The starting design was an 82-residue minibinder that laid its first and third helices against an acyl carrier protein from Streptomycetaceae. Every complex described here was a computed structure, and every effect on binding was inferred from such models rather than measured.

Target sequence: MTALYEPIKTKLAQHFNIPEDTITPDTTFDELGLDSLGKVELLCVLQDELGLRIPATDALSAGDTTFGQAVATVEAAQADGSAGEAAQHGTTAPVAGA

Starting design: SSSAEDAALYRMIKNAILEAKPGAYIDPDIEDDEEVFKKVDVDAFGGALEAAKAKMRKLLPYARRYRQKKLERRRRARLLAQ

The predicted pose of the binder on its target:
Amino acid sequence: MTALYEPIKTKLAQHFNIPEDTITPDTTFDELGLDSLGKVELLCVLQDELGLRIPATDALSAGDTTFGQAVATVEAAQADGSAGEAAQHGTTAPVAGA
Amino acid sequence: SSSAEDAALYRMIKNAILEAKPGAYIDPDIEDDEEVFKKVDVDAFGGALEAAKAKMRKLLPYARRYRQKKLERRRRARLLAQ
């Protein structure tokens, strides 16, 4: 599990009134009763309350997306700013400068 | 966050609101159902994102109730097992 797993799990549980014990890496959002609005609200919560970078794609749109997959997608967005940052031409070019 | 991230989130919110079409889980207390779904300005960032978030959050209770009814129908069908 990653450093973001528990913080994200807490927000999901709090904002959607879901018992934390029912949320595991294999739990799907469909099983939690989250639809497209619920998933997007979760992304808003992560941005607003945790200051996390949000994936530039509809990475959570599939109904069979698991919570573990969602956390991994959010984690990748933190490490790979190109998902959200590429449009700013931060350029991937600190590539050894030459 | 960046303006690219805000634009992506705005687009996701807009799409989710459009999926929530007024006829799916309308609450008669939502005054501007069609206006909520049609008037999101896709060319503006910042203020437009916060307005889109506010609109989305007004719809969430109704979307959740509709989703819960669908899950109950599935659970009930499984209980009556063929």

On the binder's first helix, L9, M12, I13 and A16 covered a largely nonpolar patch formed by the target's L37, V40 and C44. The third helix reached the same patch with M56 and L60, while its K53, R57, R67 and R74 formed salt bridges among the target's acidic D30, E41 and D48. Each mutant was compared with the parent, the best design up to that point, and all swaps were in the binder.

The first mutant was S1→T/D6→H/A8→K/R11→M. In the parent, S1 rested against the target's Q47 and D6 hydrogen-bonded to it, while A8 lay on the target's A56 and R11 bonded to that residue's backbone. The mutant ranked far worse and could not be placed reliably. Lost hydrogen bonds or a lysine crowding A56 might have been responsible, but the swaps could not be separated.

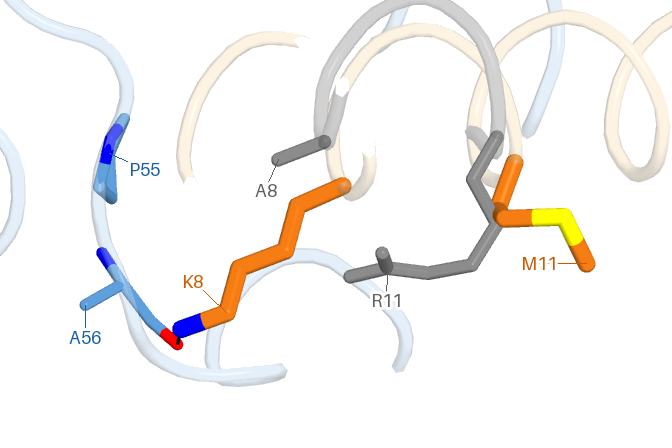
A8→K and R11→M near the target's P55 and A56, with old side chains in gray, new ones in orange and target residues in blue. Each close-up shows one of several predicted models, with close polar atoms joined by dashes; the discussion ignores those that don't recur across predictions.

K53→R/A63→W enlarged two side chains on the third helix. K53 had lain against the target's C44, hydrogen-bonded to Q47 and paired with D48, whereas A63 only grazed the target's D35 and L37. This pair also ranked far worse. No dependable complex emerged, leaving no contacts to show whether either swap or their combination was at fault.

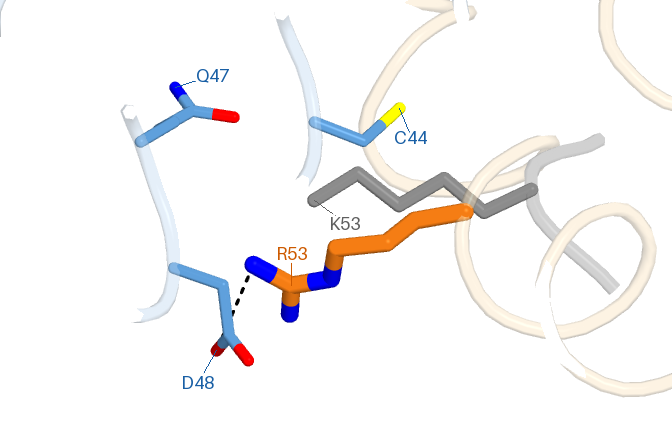
K53→R beside the target's C44, Q47 and D48.

P22→A/K39→N altered the first and second helices at positions that had no lasting contact with the target. It ranked better and became the parent. The new residues also stayed clear, but the interface shifted: the binder's M12 traded the target's T57 for L43, E5 reached I54, Y25 reached D35, and I13 left C44. Alanine suits a helix better than proline does, so the benefit may have come through the binder's fold.

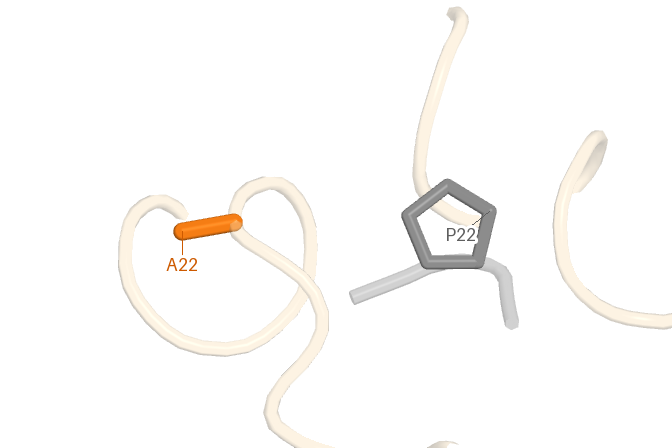
P22→A, with the old binder laid onto the new pose and no target residue close enough to draw.

In M12→L/R67→M, the outgoing methionine had touched the target's V40 and L43. The outgoing arginine had by then settled against the target's F16 and G33, with a hydrogen bond to the F16 backbone. The ranking hardly moved, and the parent stayed. L12 kept V40 and met D58 in place of L43, while M67 lay along G33 and D35 without the hydrogen bond. Both sites seemed to tolerate a sizeable nonpolar substitute, unless a gain at one masked a loss at the other.

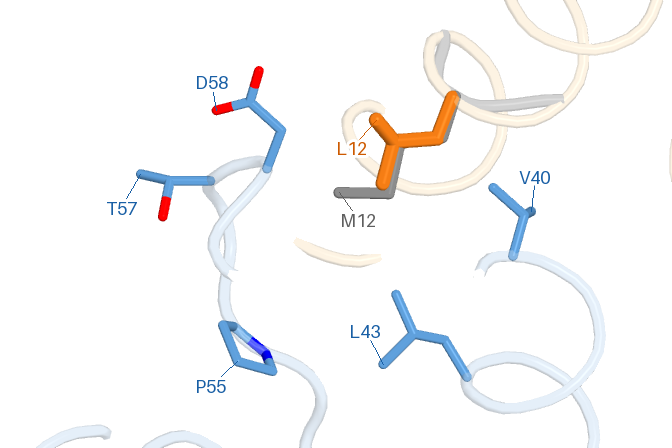
M12→L among the target's V40, L43, P55, T57 and D58.

Next came N15→T/A63→W. N15, on the first helix, made no regular contact, and A63 just brushed the target's L37. The mutant ranked better, and both swaps were carried forward. T15 remained uninvolved, but W63 spread across the target's F16, L34, L37 and G38 and hydrogen-bonded to D35. An indole offers a broad nonpolar face and an NH donor, a good match for a greasy site bordered by an aspartate. Tryptophan was thus the likelier contributor, although its earlier showing with K53→R suggested that context mattered.

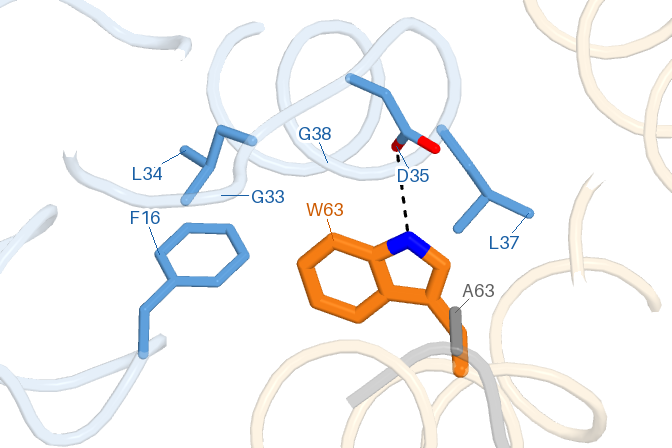
A63→W with the target's F16, G33, L34, D35, L37 and G38.

L9→A/A16→M shrank one residue of the first helix and enlarged another. L9 had nestled among the target's L43, C44 and I54, and A16 sat against S36 and L37. The result ranked far worse, with no trustworthy binding geometry. Alanine probably left a nonpolar hollow unfilled, and methionine may have been too long for a place where the partners lay close together.

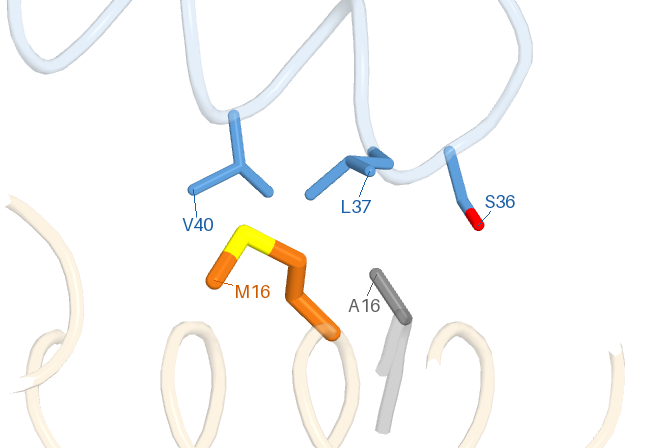
A16→M facing the target's S36, L37 and V40.

M12→G/E19→D trimmed the methionine that covered the target's V40 and L43 and the glutamate that hydrogen-bonded to its S36. It ranked far worse than the parent. D19 preserved the bond, but G12 made only glancing contact with V40 and T57, and the binder's L9 and Y25 lost hold of L43 and D35, respectively. Suspicion fell mainly on glycine, which removes nonpolar surface and tends to loosen a helix.

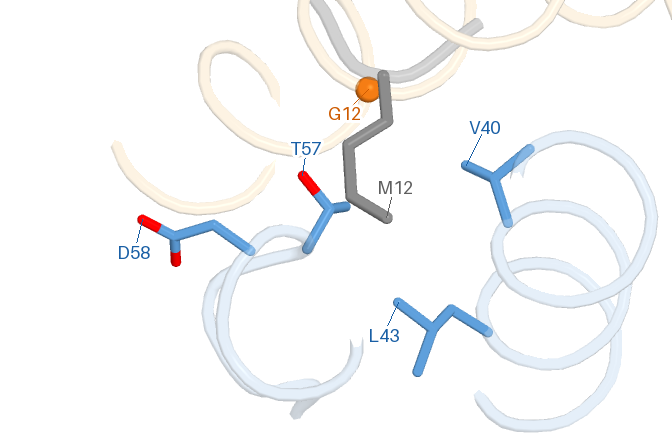
M12→G near the target's V40, L43, T57 and D58.

L9→R/E19→Q revisited the leucine lodged among the target's L43, C44 and I54, together with the glutamate bonded to S36. Again the mutant ranked far worse, and its position on the target was uncertain. Glutamine can still form hydrogen bonds, so the more plausible problem was a charged arginine in a nonpolar recess. As with alanine, the site had lost a well-fitting hydrophobic group.

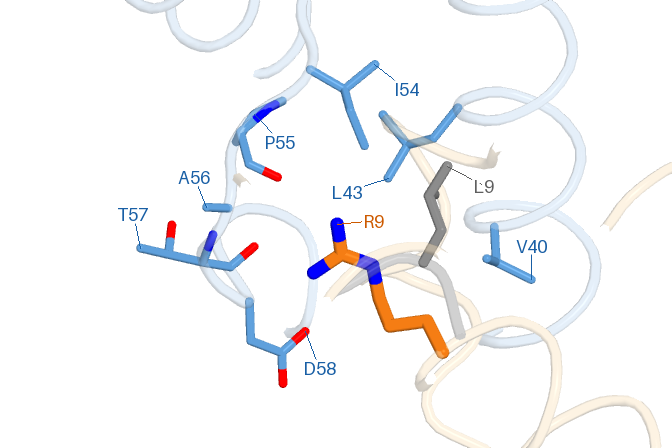
L9→R, laid onto the parent's pose, with the target's V40, L43 and I54 through D58.

Y25→F/L60→V removed a hydroxyl from the first helix and shortened a side chain on the third. Y25 had hydrogen-bonded to the target's D35 and leaned on D35 and L37, while L60 spanned L37 and E41. This mutant ranked worse. F25 no longer engaged the target, and V60 reached only E41. Both had let go of L37, which, along with the missing hydrogen bond, could account for the decline.

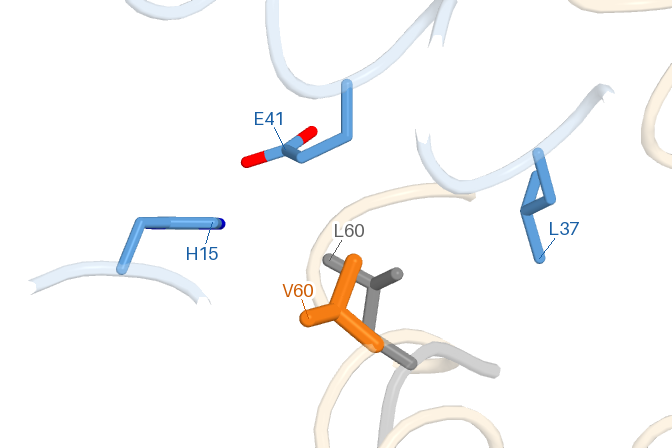
L60→V with the target's H15, L37 and E41.

E19→L/R67→K changed two hydrogen-bonding residues. E19 was bonded to the target's S36, and R67 now bonded to the backbone of its F16 and L32 while lying over G33 and L34. The pair ranked far worse and yielded no convincing complex. Leucine cannot accept a hydrogen bond, and lysine bridges backbone carbonyls less readily than arginine. Since methionine had been tolerated at 67 in an earlier parent, position 19 was somewhat the stronger suspect.

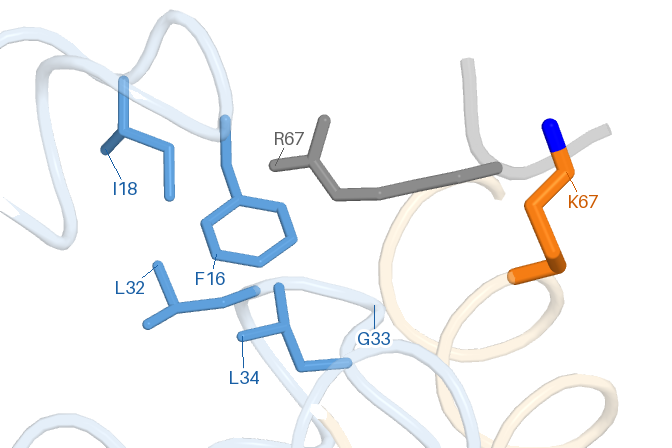
R67→K, laid onto the parent's pose, with the target's F16, I18, L32, G33 and L34.

A4→D/W63→Y replaced an alanine that skimmed the target's A56 and the tryptophan that covered its F16, L34, L37 and G38 and bonded to D35. The mutant ranked worse. D4 made no persistent contact. Y63 hydrogen-bonded to the backbone at G33 and D35 and retained L37 and G38, but lost F16 and L34. The smaller ring's polar contacts apparently did not repay the lost nonpolar cover, though D4 may have shared the cost.

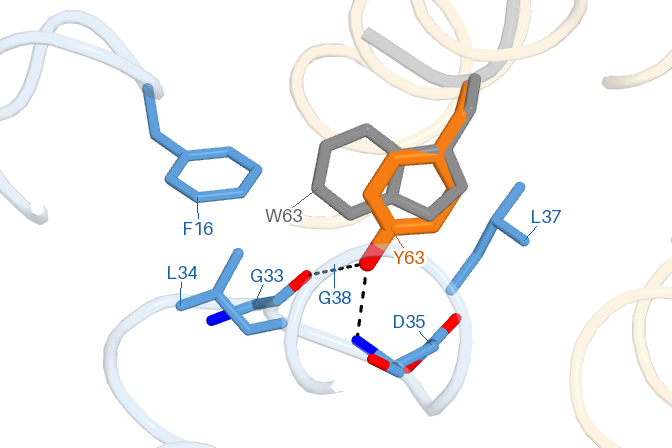
W63→Y with the target's F16, G33, L34, D35, L37 and G38.

Of the residues changed in I26→T/V42→I/K53→R/R78→K, only K53 had engaged the target, at C44, Q47 and D48. This combination ranked better and took over as parent. The binder's new R53 kept the same partners, the other new residues stayed off the target, and a few first-helix contacts lapsed. Arginine is well suited to bonding with a neighboring amide and carboxylate, but the contacts did not explain the gain. Here, at least, it was compatible with W63.

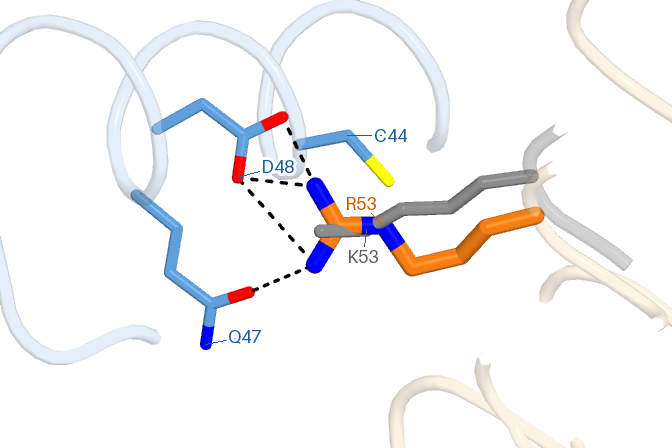
K53→R with the target's C44, Q47 and D48.

S1→Q/I13→V/E19→P/R64→M touched both interface helices. S1 had been marginally in contact with the target's Q47, I13 lay on V40, E19 bonded to S36, and R64 bonded to the backbone of H15. The mutant ranked far worse, and no reliable arrangement was found. Proline within a helix was an obvious liability, but the shorter valine and the loss of hydrogen-bonding side chains could also have contributed.

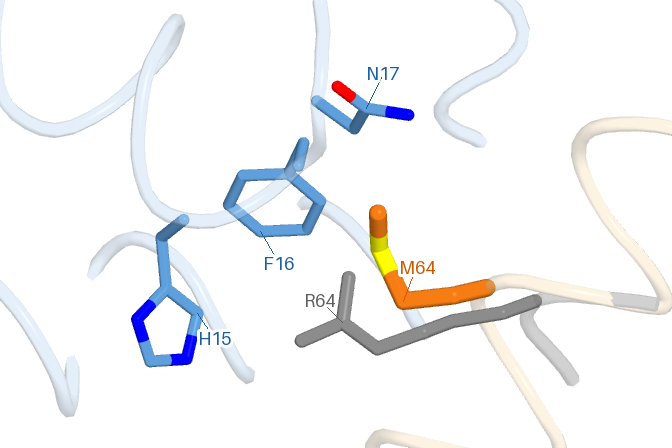
R64→M near the target's H15, F16 and N17.

F37→L/A48→N concerned the binder's second helix and a loop, where neither residue had regular contact with the target. It ranked far worse. The replacements made no such contact either, so the interface offered no explanation. The phenylalanine may have helped brace the binder's own fold.

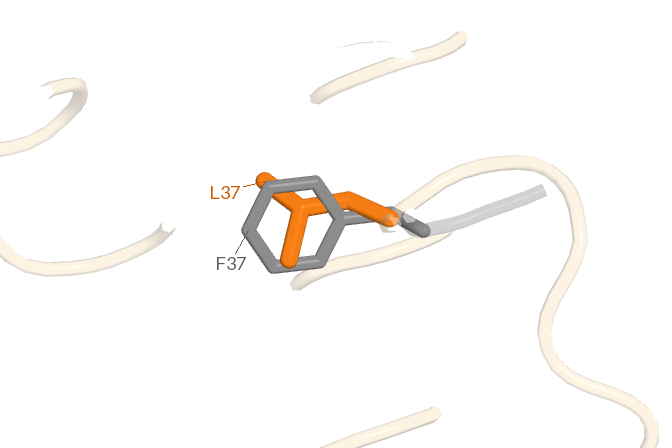
The binder's F37→L, with no target residue close enough to draw.

In R11→A/D32→N, the first-helix arginine had made only light contact with the target's A56 and D58, and the loop aspartate had none of note. The ranking was far worse. Neither new residue engaged the target. Losing a positive charge near D58, or disturbing interactions within the binder, might have mattered, but so small a contact change hardly explained the drop.

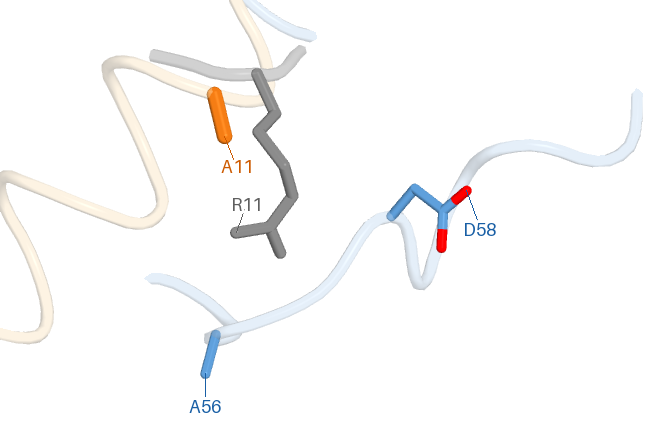
R11→A near the target's A56 and D58.

E31→P/A81→S altered a loop and the tip of the third helix, both uninvolved in the interface. This too ranked far worse. The new residues stayed off the target, but the binder's R67 lost its bond to the target's F16 backbone. Proline may have constrained the loop enough to shift the helices.

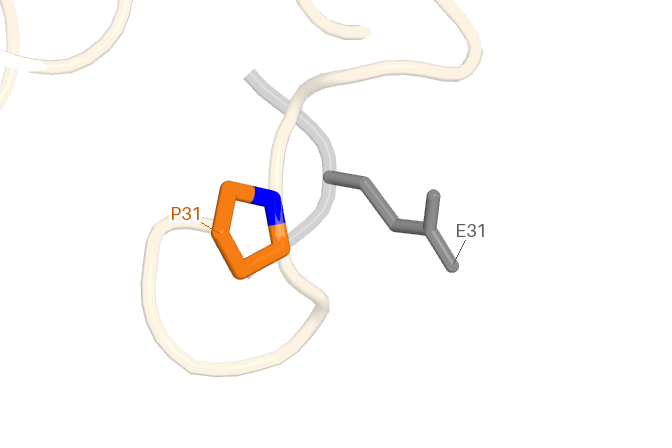
E31→P, with no target residue close enough to draw.

F45→T/A48→N exchanged two loop residues that did not normally touch the target. It ranked about level with the parent and was not kept. Neither replacement joined the interface. Elsewhere, the binder's Y25 regained the target's D35 and E5 regained I54, while L9 and M56 lost C44, changes that perhaps offset one another. That N48 was tolerated here pointed to F37→L as the likelier trouble in their earlier pairing.

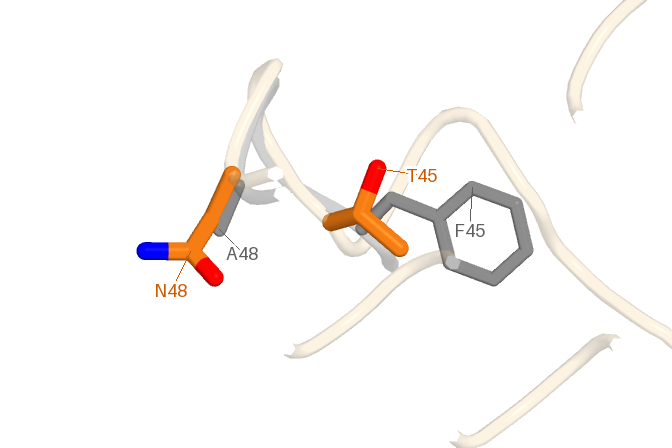
F45→T and A48→N, with no target residue close enough to draw.

L59→F/Y62→L involved third-helix residues with no sustained target contact. The mutant ranked far worse. F59 only grazed the target's L37, and L62 stayed away. The binder's R11 and Y25 gained polar contacts, but M56 lost the target's C44, and R67 lost L34 and its bond to F16. Altered packing within the binder may have unseated the third helix.

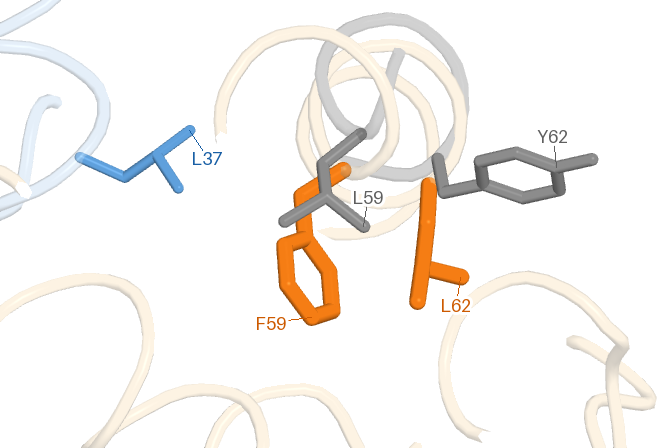
L59→F and Y62→L, with the target's L37.

F37→L/K55→I paired the second-helix swap with one on the third helix, again at residues that made no lasting target contact. It ranked worse, and neither substitute engaged the target. The contacts gave no reason, but both mutants lacking the binder's F37 had declined, consistent with a structural role for its ring.

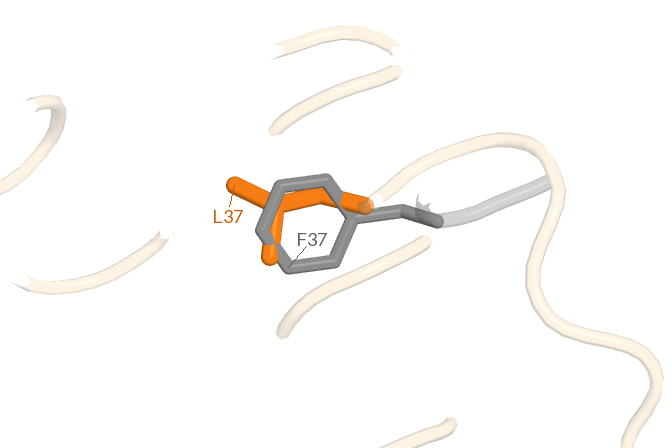
The binder's F37→L in the mutant with K55→I, with no target residue close enough to draw.

The best design overall carried N15→T/P22→A/I26→T/K39→N/V42→I/K53→R/A63→W/R78→K. It ranked far better than the start, and its interface was predicted with confidence.

Final design: SSSAEDAALYRMIKTAILEAKAGAYTDPDIEDDEEVFKNVDIDAFGGALEAARAKMRKLLPYWRRYRQKKLERRRRAKLLAQ

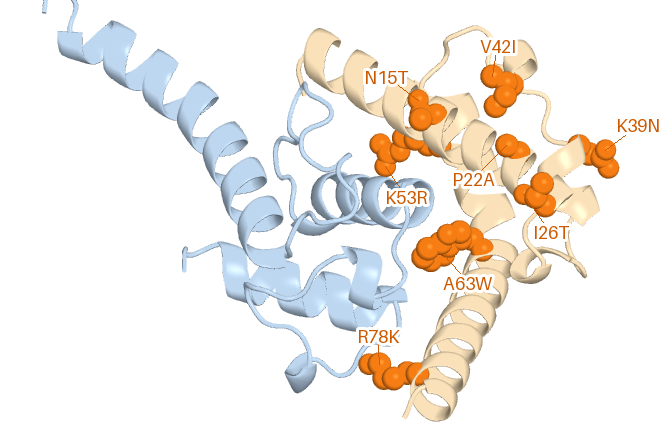
The final complex, with the target in pale blue, the binder in pale orange and side chains that differ from the start as orange spheres.

The predictions favored a binder that covered the target's nonpolar patch from L37 to C44 with two helices. That called for aliphatic side chains at binder positions 9, 12, 13, 56 and 60, with a small alanine at 16. At 63 they favored tryptophan, broad enough to reach the target's F16 and L34 while bonding to D35. Around this center, the best design placed arginines at 53, 57 and 74 against the target's D48, E41 and D30, and at 64 and 67 against its backbone. The binder's E5 paired with the target's R53, and E19 accepted a hydrogen bond from S36.

Although no swap was tested alone, the models argued against shrinking or charging position 9, stripping the side chain from 12, enlarging 16, shortening 60, or giving up hydrogen bonding at 19. They also counseled against new prolines and against casual changes to binder residues such as F37, L59 and Y62, which lay off the interface but may have held the helices in place.